Researcher: Which surface of the target does this minibinder cover? The target is a WGR domain-containing protein from Spirochaetaceae.

Its sequence is: MMISLYARNKNGAARYVTITDRQGNLFGYKTLTVTTGSDFLATRERNFTYATEAEMQRALRGMIDRRLRKGYSVLYSFFAPGQYGELPERVAARQS

The starting binder is: MNNNFKGWIFSKVTLFNEKGEELGTAYILAETEKEVRKIAMKIVENQFDVDKMTITPKFKRLN

Backbone model:
């Protein structure tokens, strides 16, 4: 999966958040990579590792929902079929 | 809806592997078809085993 979120802060500067689930951890761990940036700050990357798919998916929903509540818009999303339940449809509704 | 995106293109992109199996679906909001393709390539680079993609440009226009 990949999702990119966008908002403007109160001084008009853009803020970007991109979240990916990488299978690049060859030891079976589930990882979310969160990349943030703005017009005035360098890009920053953080990795969050989870023991299970269910824990990773729950964390992902929280990250997305929190930003949507703060007024972020979805610029793009990519989801594997059936992997994230209703999340893809919920995200798509916010895009259109 | 977000009014900052009036006139933007809402595109659907589906990715497939070499066996023709669907890997997933992307929905992309961008100003131009060129930007849609750039974002689609970012998604492809983040995926393994992509062989083909289909793009439906202007799947929906936001008003």
């Amino acid at each position: 999966m990949m999702i990119s979120l966008y908002a403007r802060n109160k001084n008009g500067a853009a803020r970007y958040v991109t979240i990916t689930d990488r299978q690049g951890n060859l030891f079976g761990y589930k990882t979310l990579t969160v990349t943030t940036g703005s017009d005035f700050l360098a890009t920053r990357e953080r990795n969050f590792t989870y023991a299970t798919e269910a824990e990773m998916q729950r964390a992902l929903r929280g990250m997305i929902d929190r930003r949507l509540r703060k007024g972020y818009s979805v610029l793009y999303s990519f989801f594997a079929p059936g992997q994230y339940g209703e999340l893809p449809e919920r995200v798509a509704a916010r895009q259109s | 809806m977000n009014n900052n995106f009036k006139g933007w293109i809402f595109s659907k992109v589906t990715l497939f592997n070499e066996k023709g199996e669907e890997l997933g679906t992307a929905y992309i909001l961008a100003e131009t078809e060129k930007e849609v393709r750039k974002i689609a390539m970012k998604i492809v680079e983040n995926q393994f085993d992509v062989d083909k993609m289909t793009i439906t440009p202007k799947f929906k226009r936001l008003n």

Modeller: It covers the target strand running from Ser73 to Phe79, along with nearby residues such as Met2, Tyr6 and Gln95. The binder's second strand pairs with that strand through backbone hydrogen bonds, and its helix lies against Tyr76 and Phe78. None of these binders has been made or assayed, so all structures and outcomes are predictions. Each variant is compared with the baseline, the best design so far.

Researcher: The binder's Asn2, in a loop, hydrogen-bonds to the target's Ser73. What does Asn2Leu do?

Modeller: Predicted affinity is about the same, so the baseline stays. Leucine cannot make that bond and finds no lasting partner, while the binder's Arg61 gains contact with the target's Ala92. The bond seems dispensable.

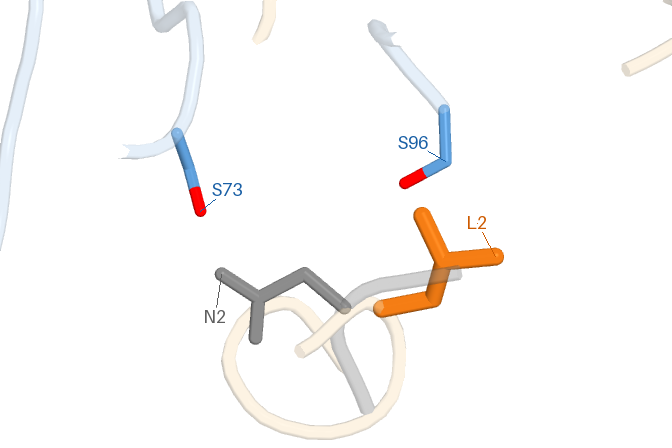
Asn2Leu near the target's Ser73 and Ser96, with the old side chain gray, the new one orange and target residues blue. The close-ups each come from a single predicted structure, whose polar contacts are dashed; only those that persist from model to model count as bonds in the text.

Researcher: How about Gln47Phe, where the binder's helix meets the target's Phe78?

Modeller: It is predicted to impair binding and is dropped. The new ring still touches Phe78, but the binder's Asn46 loses the target's Thr20. A rigid ring may fit this spot less well than flexible, polar glutamine.

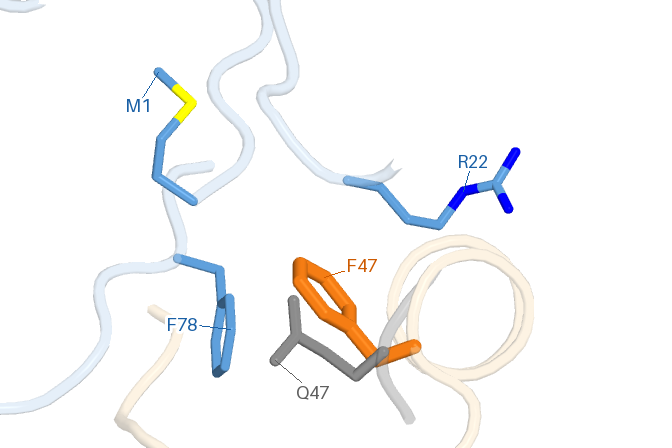
Gln47Phe with the target's Met1, Arg22 and Phe78.

Researcher: And Thr32Ser, in a binder loop with no persistent target contact?

Modeller: It is predicted to be harmless but brings no gain, so threonine stays. Serine makes no contact either, and the missing methyl group probably matters little here.

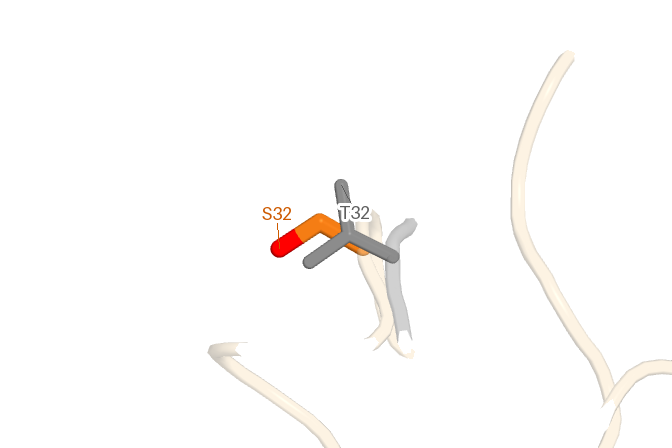
Thr32Ser, with no target residue near enough to be drawn.

Researcher: What about Met1Leu/Leu29Glu? The binder's Met1 touches the target's Gln95, and Leu29 meets the target's Leu75 through both backbone and side chain.

Modeller: The pair is predicted to destabilize the complex severely and is discarded. No reliable binding arrangement emerges. Putting a charge against hydrophobic Leu75 is a plausible cause, though the two mutations cannot be separated.

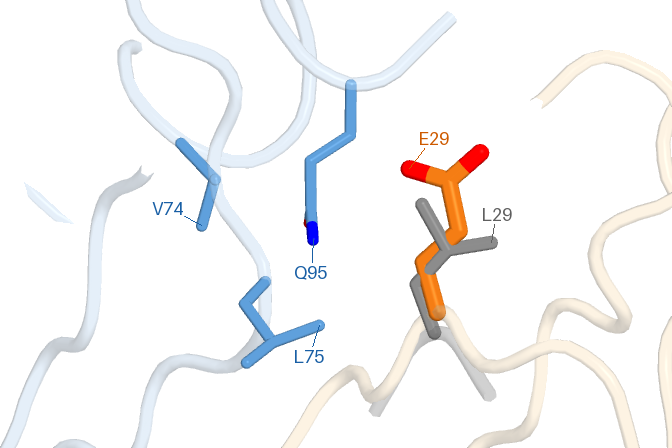
Leu29Glu with the target's Val74, Leu75 and Gln95.

Researcher: Phe10, on the binder's first strand, rests against the target's Gln95 and Ser96. How does Phe10Leu fare?

Modeller: Predicted affinity is higher, and this becomes the baseline. Leucine keeps Gln95 and gives up Ser96, while the binder's Arg61 reaches Ala92. A smaller hydrophobic side chain may sit more easily against the end of the target's helix.

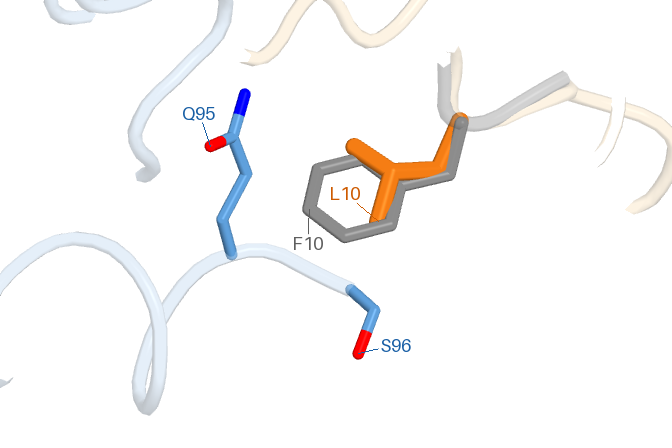
Phe10Leu beside the target's Gln95 and Ser96.

Researcher: Gly24, on the binder's second strand, only grazes target residues Phe78 to Pro81. What happens with Gly24Gln?

Modeller: It is predicted to impair binding badly, so glycine stays. The binder no longer has a well-defined placement. Glycine has no side chain, and its light contact may reflect a gap too tight for one.

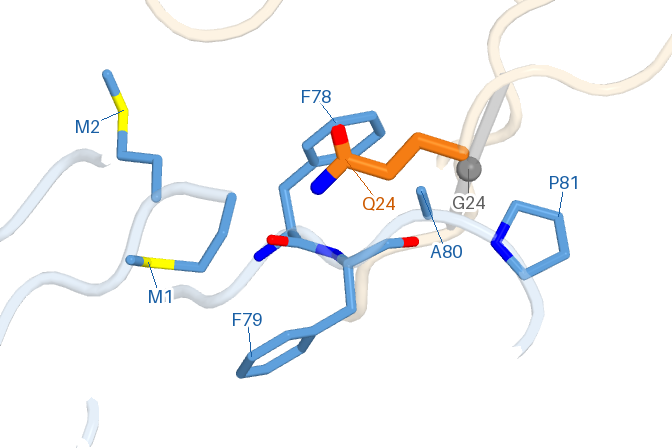
Gly24Gln laid onto the baseline's pose, with the target's Met1, Met2 and Phe78 to Pro81.

Researcher: Take Asn3Leu/Thr25Tyr. The binder's Asn3 has no regular partner, and Thr25 forms a backbone hydrogen bond with the target's Phe79.

Modeller: Predicted affinity is far lower, and neither is kept. The complex cannot be modelled with confidence. A large ring might disturb the strand pairing, but Asn3Leu could also be responsible.

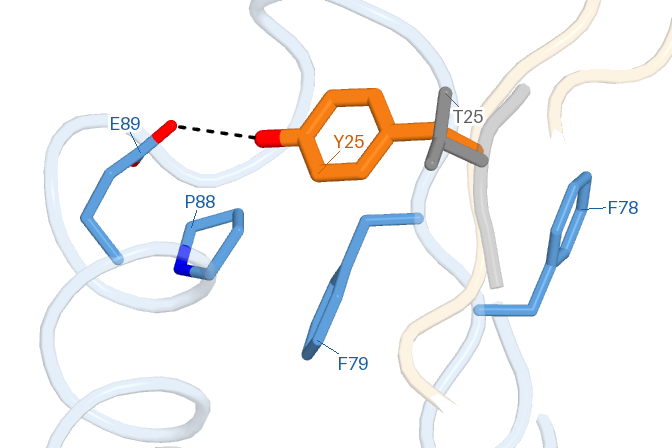
Thr25Tyr with the target's Phe78, Phe79, Pro88 and Glu89.

Researcher: What of Asn3His/Gly24Trp, changing that free asparagine and the glycine that skims Phe78 to Pro81?

Modeller: Together they are predicted to be very harmful, leaving the baseline in place. Again the binder's position is uncertain. Tryptophan would be hard to fit where glutamine seems too big, although its effect is not isolated.

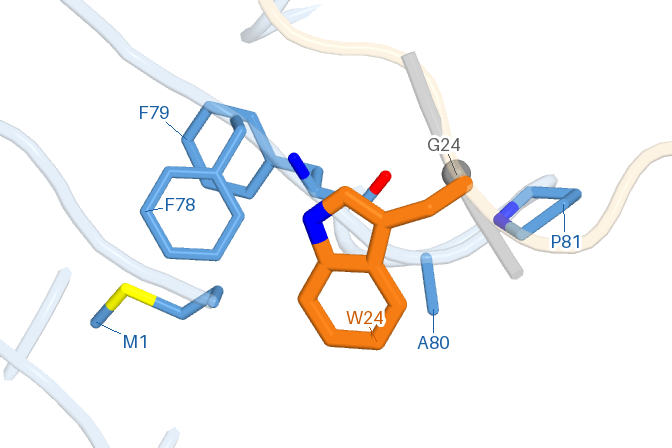
Gly24Trp with the target's Met1 and Phe78 to Pro81.

Researcher: The binder's Leu23 also brushes that stretch of the target. What does Leu23Tyr give?

Modeller: It is predicted to destabilize the complex greatly and is set aside. Tyrosine contacts Phe78, but the binder's Thr25 loses its backbone bond to Phe79, Glu22 loses Pro81, and Arg61 loses Ala92. The ring probably pries this end of the paired strands apart.

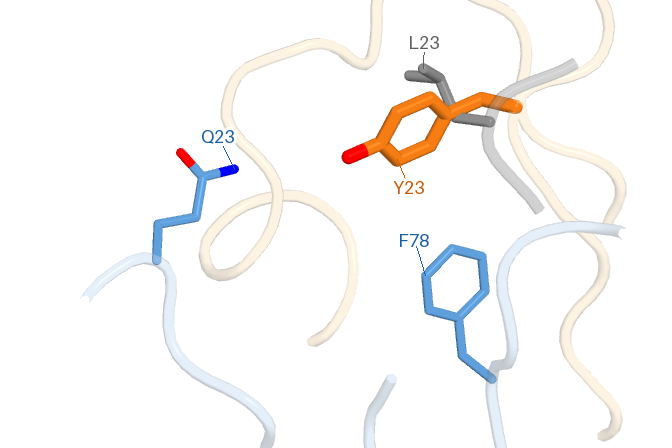
Leu23Tyr near the target's Gln23 and Phe78.

Researcher: The binder's Tyr27 pairs with the backbone of the target's Ser77 and also hydrogen-bonds to Gln95. How does Tyr27His do?

Modeller: This mutation is predicted to improve binding and joins Phe10Leu in the baseline. Histidine keeps both bonds. The binder's Asn3 gains hydrogen bonds to the target's Ser73 and the backbone of Tyr6 and Arg8, while Arg61 leaves Ala92. The smaller ring may let the binder settle differently, but the local contacts do not explain the gain.

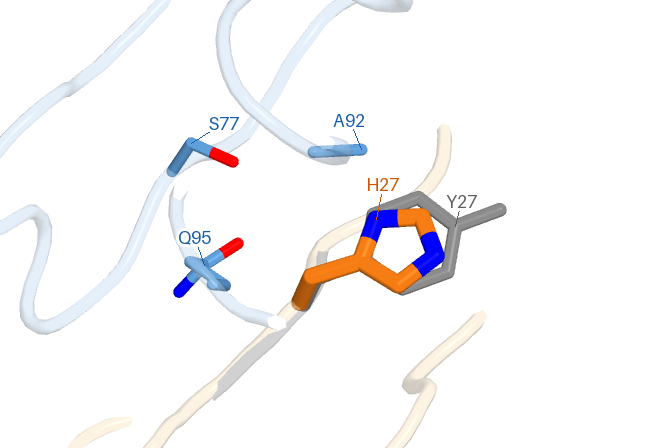
Tyr27His with the target's Ser77, Ala92 and Gln95.

Researcher: And Leu15Ala/Phe59Met? These binder strand residues touch the target's Phe78 and Ser96, respectively.

Modeller: Predicted affinity falls sharply, so both are rejected. Alanine still reaches Phe78, but methionine makes no sustained target contact. Less hydrophobic bulk could weaken the cover over Phe78 or the binder's own fold, and either mutation may contribute.

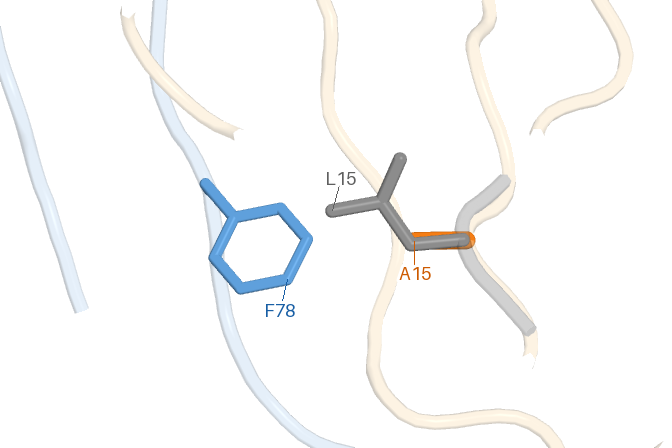
Leu15Ala beside the target's Phe78.

Researcher: Consider Phe5Trp/Gly24Phe. The binder's Phe5 nestles against the target's Tyr6, Ser73 and Leu75, and Gly24 lightly meets Phe78 to Pro81.

Modeller: The combination is predicted to impair binding severely and is not kept. It yields no dependable model of the complex. Crowding at position 24 could be enough, so this says little about tryptophan at position 5.

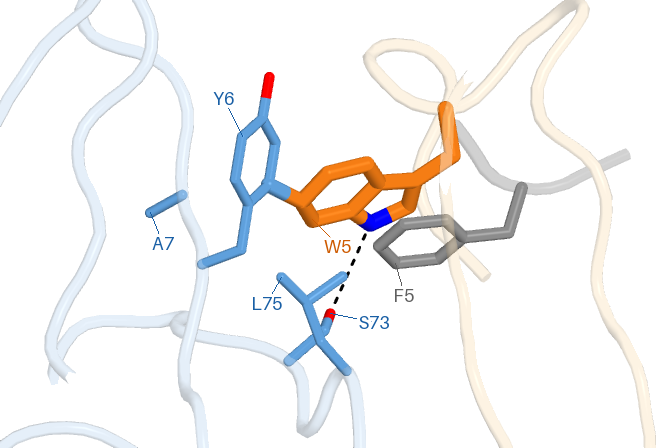
Phe5Trp with the target's Tyr6, Ala7, Ser73 and Leu75.

Researcher: What about Ile39Thr/Val50Thr? Ile39, in the binder's helix, lies against the target's Tyr76, while Val50 is in a loop without a consistent target contact.

Modeller: They are predicted to stabilize the complex, and both enter the baseline. Thr39 keeps Tyr76, and Thr50 stays free. The binder's Lys42 gains the target's Met2, and Gln47 bonds to the backbone of the target's Met1. The binder's Asn3 loses its hydrogen bonds, with Asn2 taking over Ser73. The helix may settle closer to the start of the target's chain, but neither threonine can be credited alone.

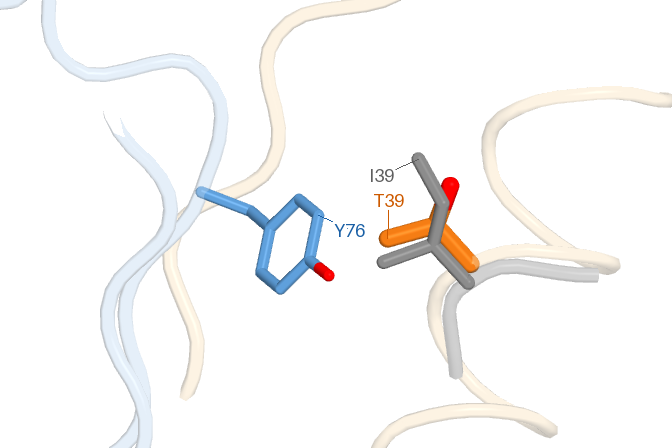
Ile39Thr beside the target's Tyr76.

Researcher: The binder's His27 now pairs with Ser77, and Asn46 touches the target's Met2 and Thr20. What follows from His27Tyr/Asn46Ser?

Modeller: Predicted affinity hardly moves, and the baseline stands. Tyrosine keeps the pairing and adds Ala92, while serine retains only Met2. The binder's Gln47 gains a hydrogen bond to Thr20, and Ile43 loses Met2. The mutations may offset each other, or histidine's advantage may depend on its surroundings.

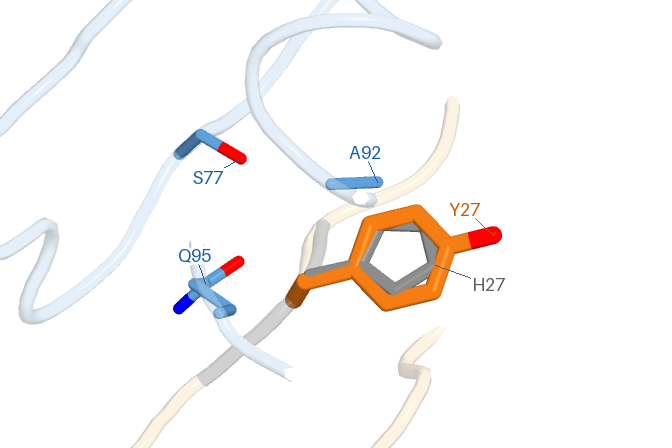
His27Tyr with the target's Ser77, Ala92 and Gln95.

Researcher: How does Thr25Ile fare, at the binder residue bonded to Phe79's backbone?

Modeller: It is predicted to be neutral and is not adopted. The backbone bond survives. Both residues are beta-branched and suit strands, so the hydroxyl appears unnecessary.

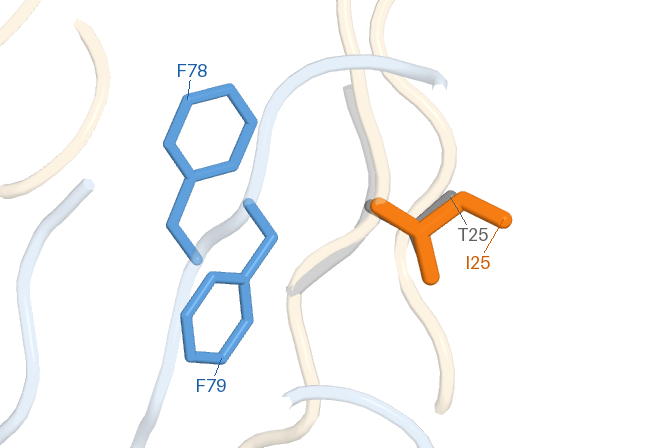
Thr25Ile with the target's Phe78 and Phe79.

Researcher: And Met1Gln/Gly24Ser? The binder's Met1 now just brushes Gln95 and Ser96, as Gly24 does Phe78 to Pro81.

Modeller: This variant is predicted to be very harmful and is dropped. Gln1 finds no regular partner. Ser24 touches Phe78 and Pro81 and hydrogen-bonds to Phe79's backbone, but Thr25 loses its own bond there. Even a small side chain may disrupt the pairing, though Met1Gln could contribute.

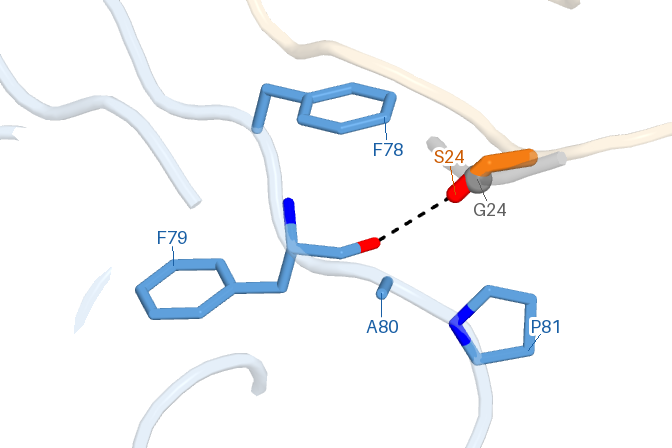
Gly24Ser with the target's Phe78, Phe79, Ala80 and Pro81.

Researcher: The binder's Leu10 sits against the target's Gln95. What does Leu10Met do?

Modeller: Predicted affinity is essentially unchanged, so leucine stays. Methionine keeps the contact, suggesting that either medium-sized hydrophobic side chain fits.

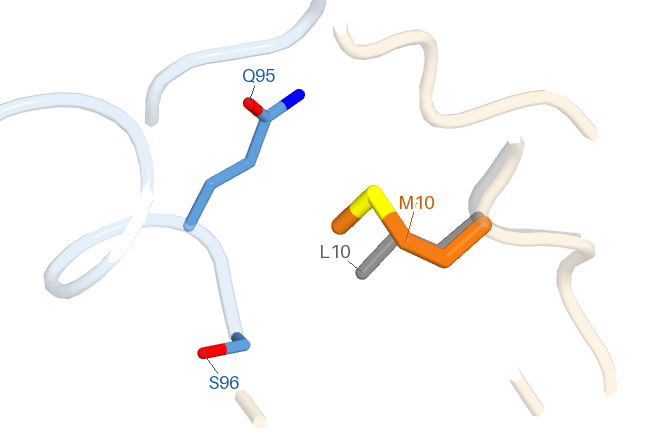
Leu10Met near the target's Gln95 and Ser96.

Researcher: Which design is best overall?

Modeller: The one carrying Phe10Leu/Tyr27His/Ile39Thr/Val50Thr. Its predicted affinity is far higher than the starting binder's, and its interface is modelled with confidence.

Its sequence is: MNNNFKGWILSKVTLFNEKGEELGTAHILAETEKEVRKTAMKIVENQFDTDKMTITPKFKRLN

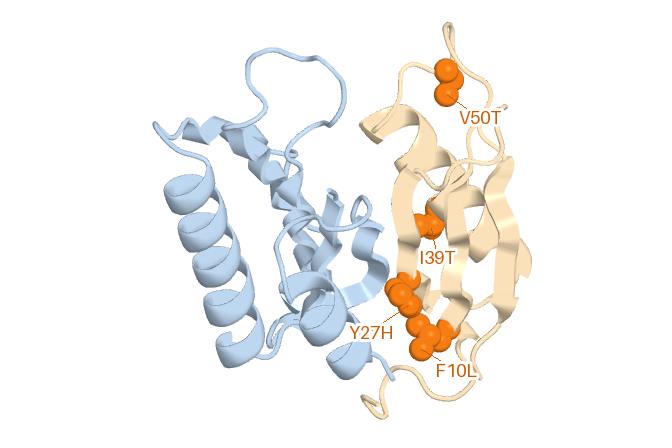
The final complex, with the target pale blue, the binder pale orange and side chains that differ from the start as orange spheres.

Researcher: What does this target want from a binder?

Modeller: The predictions favor intact strand pairing, with binder positions 25, 27 and 29 bonded to the backbone of the target's Phe79, Ser77 and Leu75. Threonine or isoleucine suits 25, histidine suits 27, and leucine gives 29 a hydrophobic match for Leu75.

Around that strand, the best design is largely hydrophobic. Its Phe5 meets Tyr6 and Leu75, its Leu15, Ala26, Ile43 and Phe48 cover Phe78, and its Ile28 and Thr39 contact Tyr76. The binder's Lys42, Asn46 and Gln47 meet the start of the target's chain. Beside the target's Gln95, leucine or methionine is favored over phenylalanine at position 10.

Above all, the predictions favor keeping glycine at 24 and avoiding aromatic rings at 23 and 47. Less certainly, since these mutations came in pairs, they argue against a charge at 29, a ring at 25, and smaller side chains at 15 and 59. A new contact is a poor trade if it costs the strand pairing.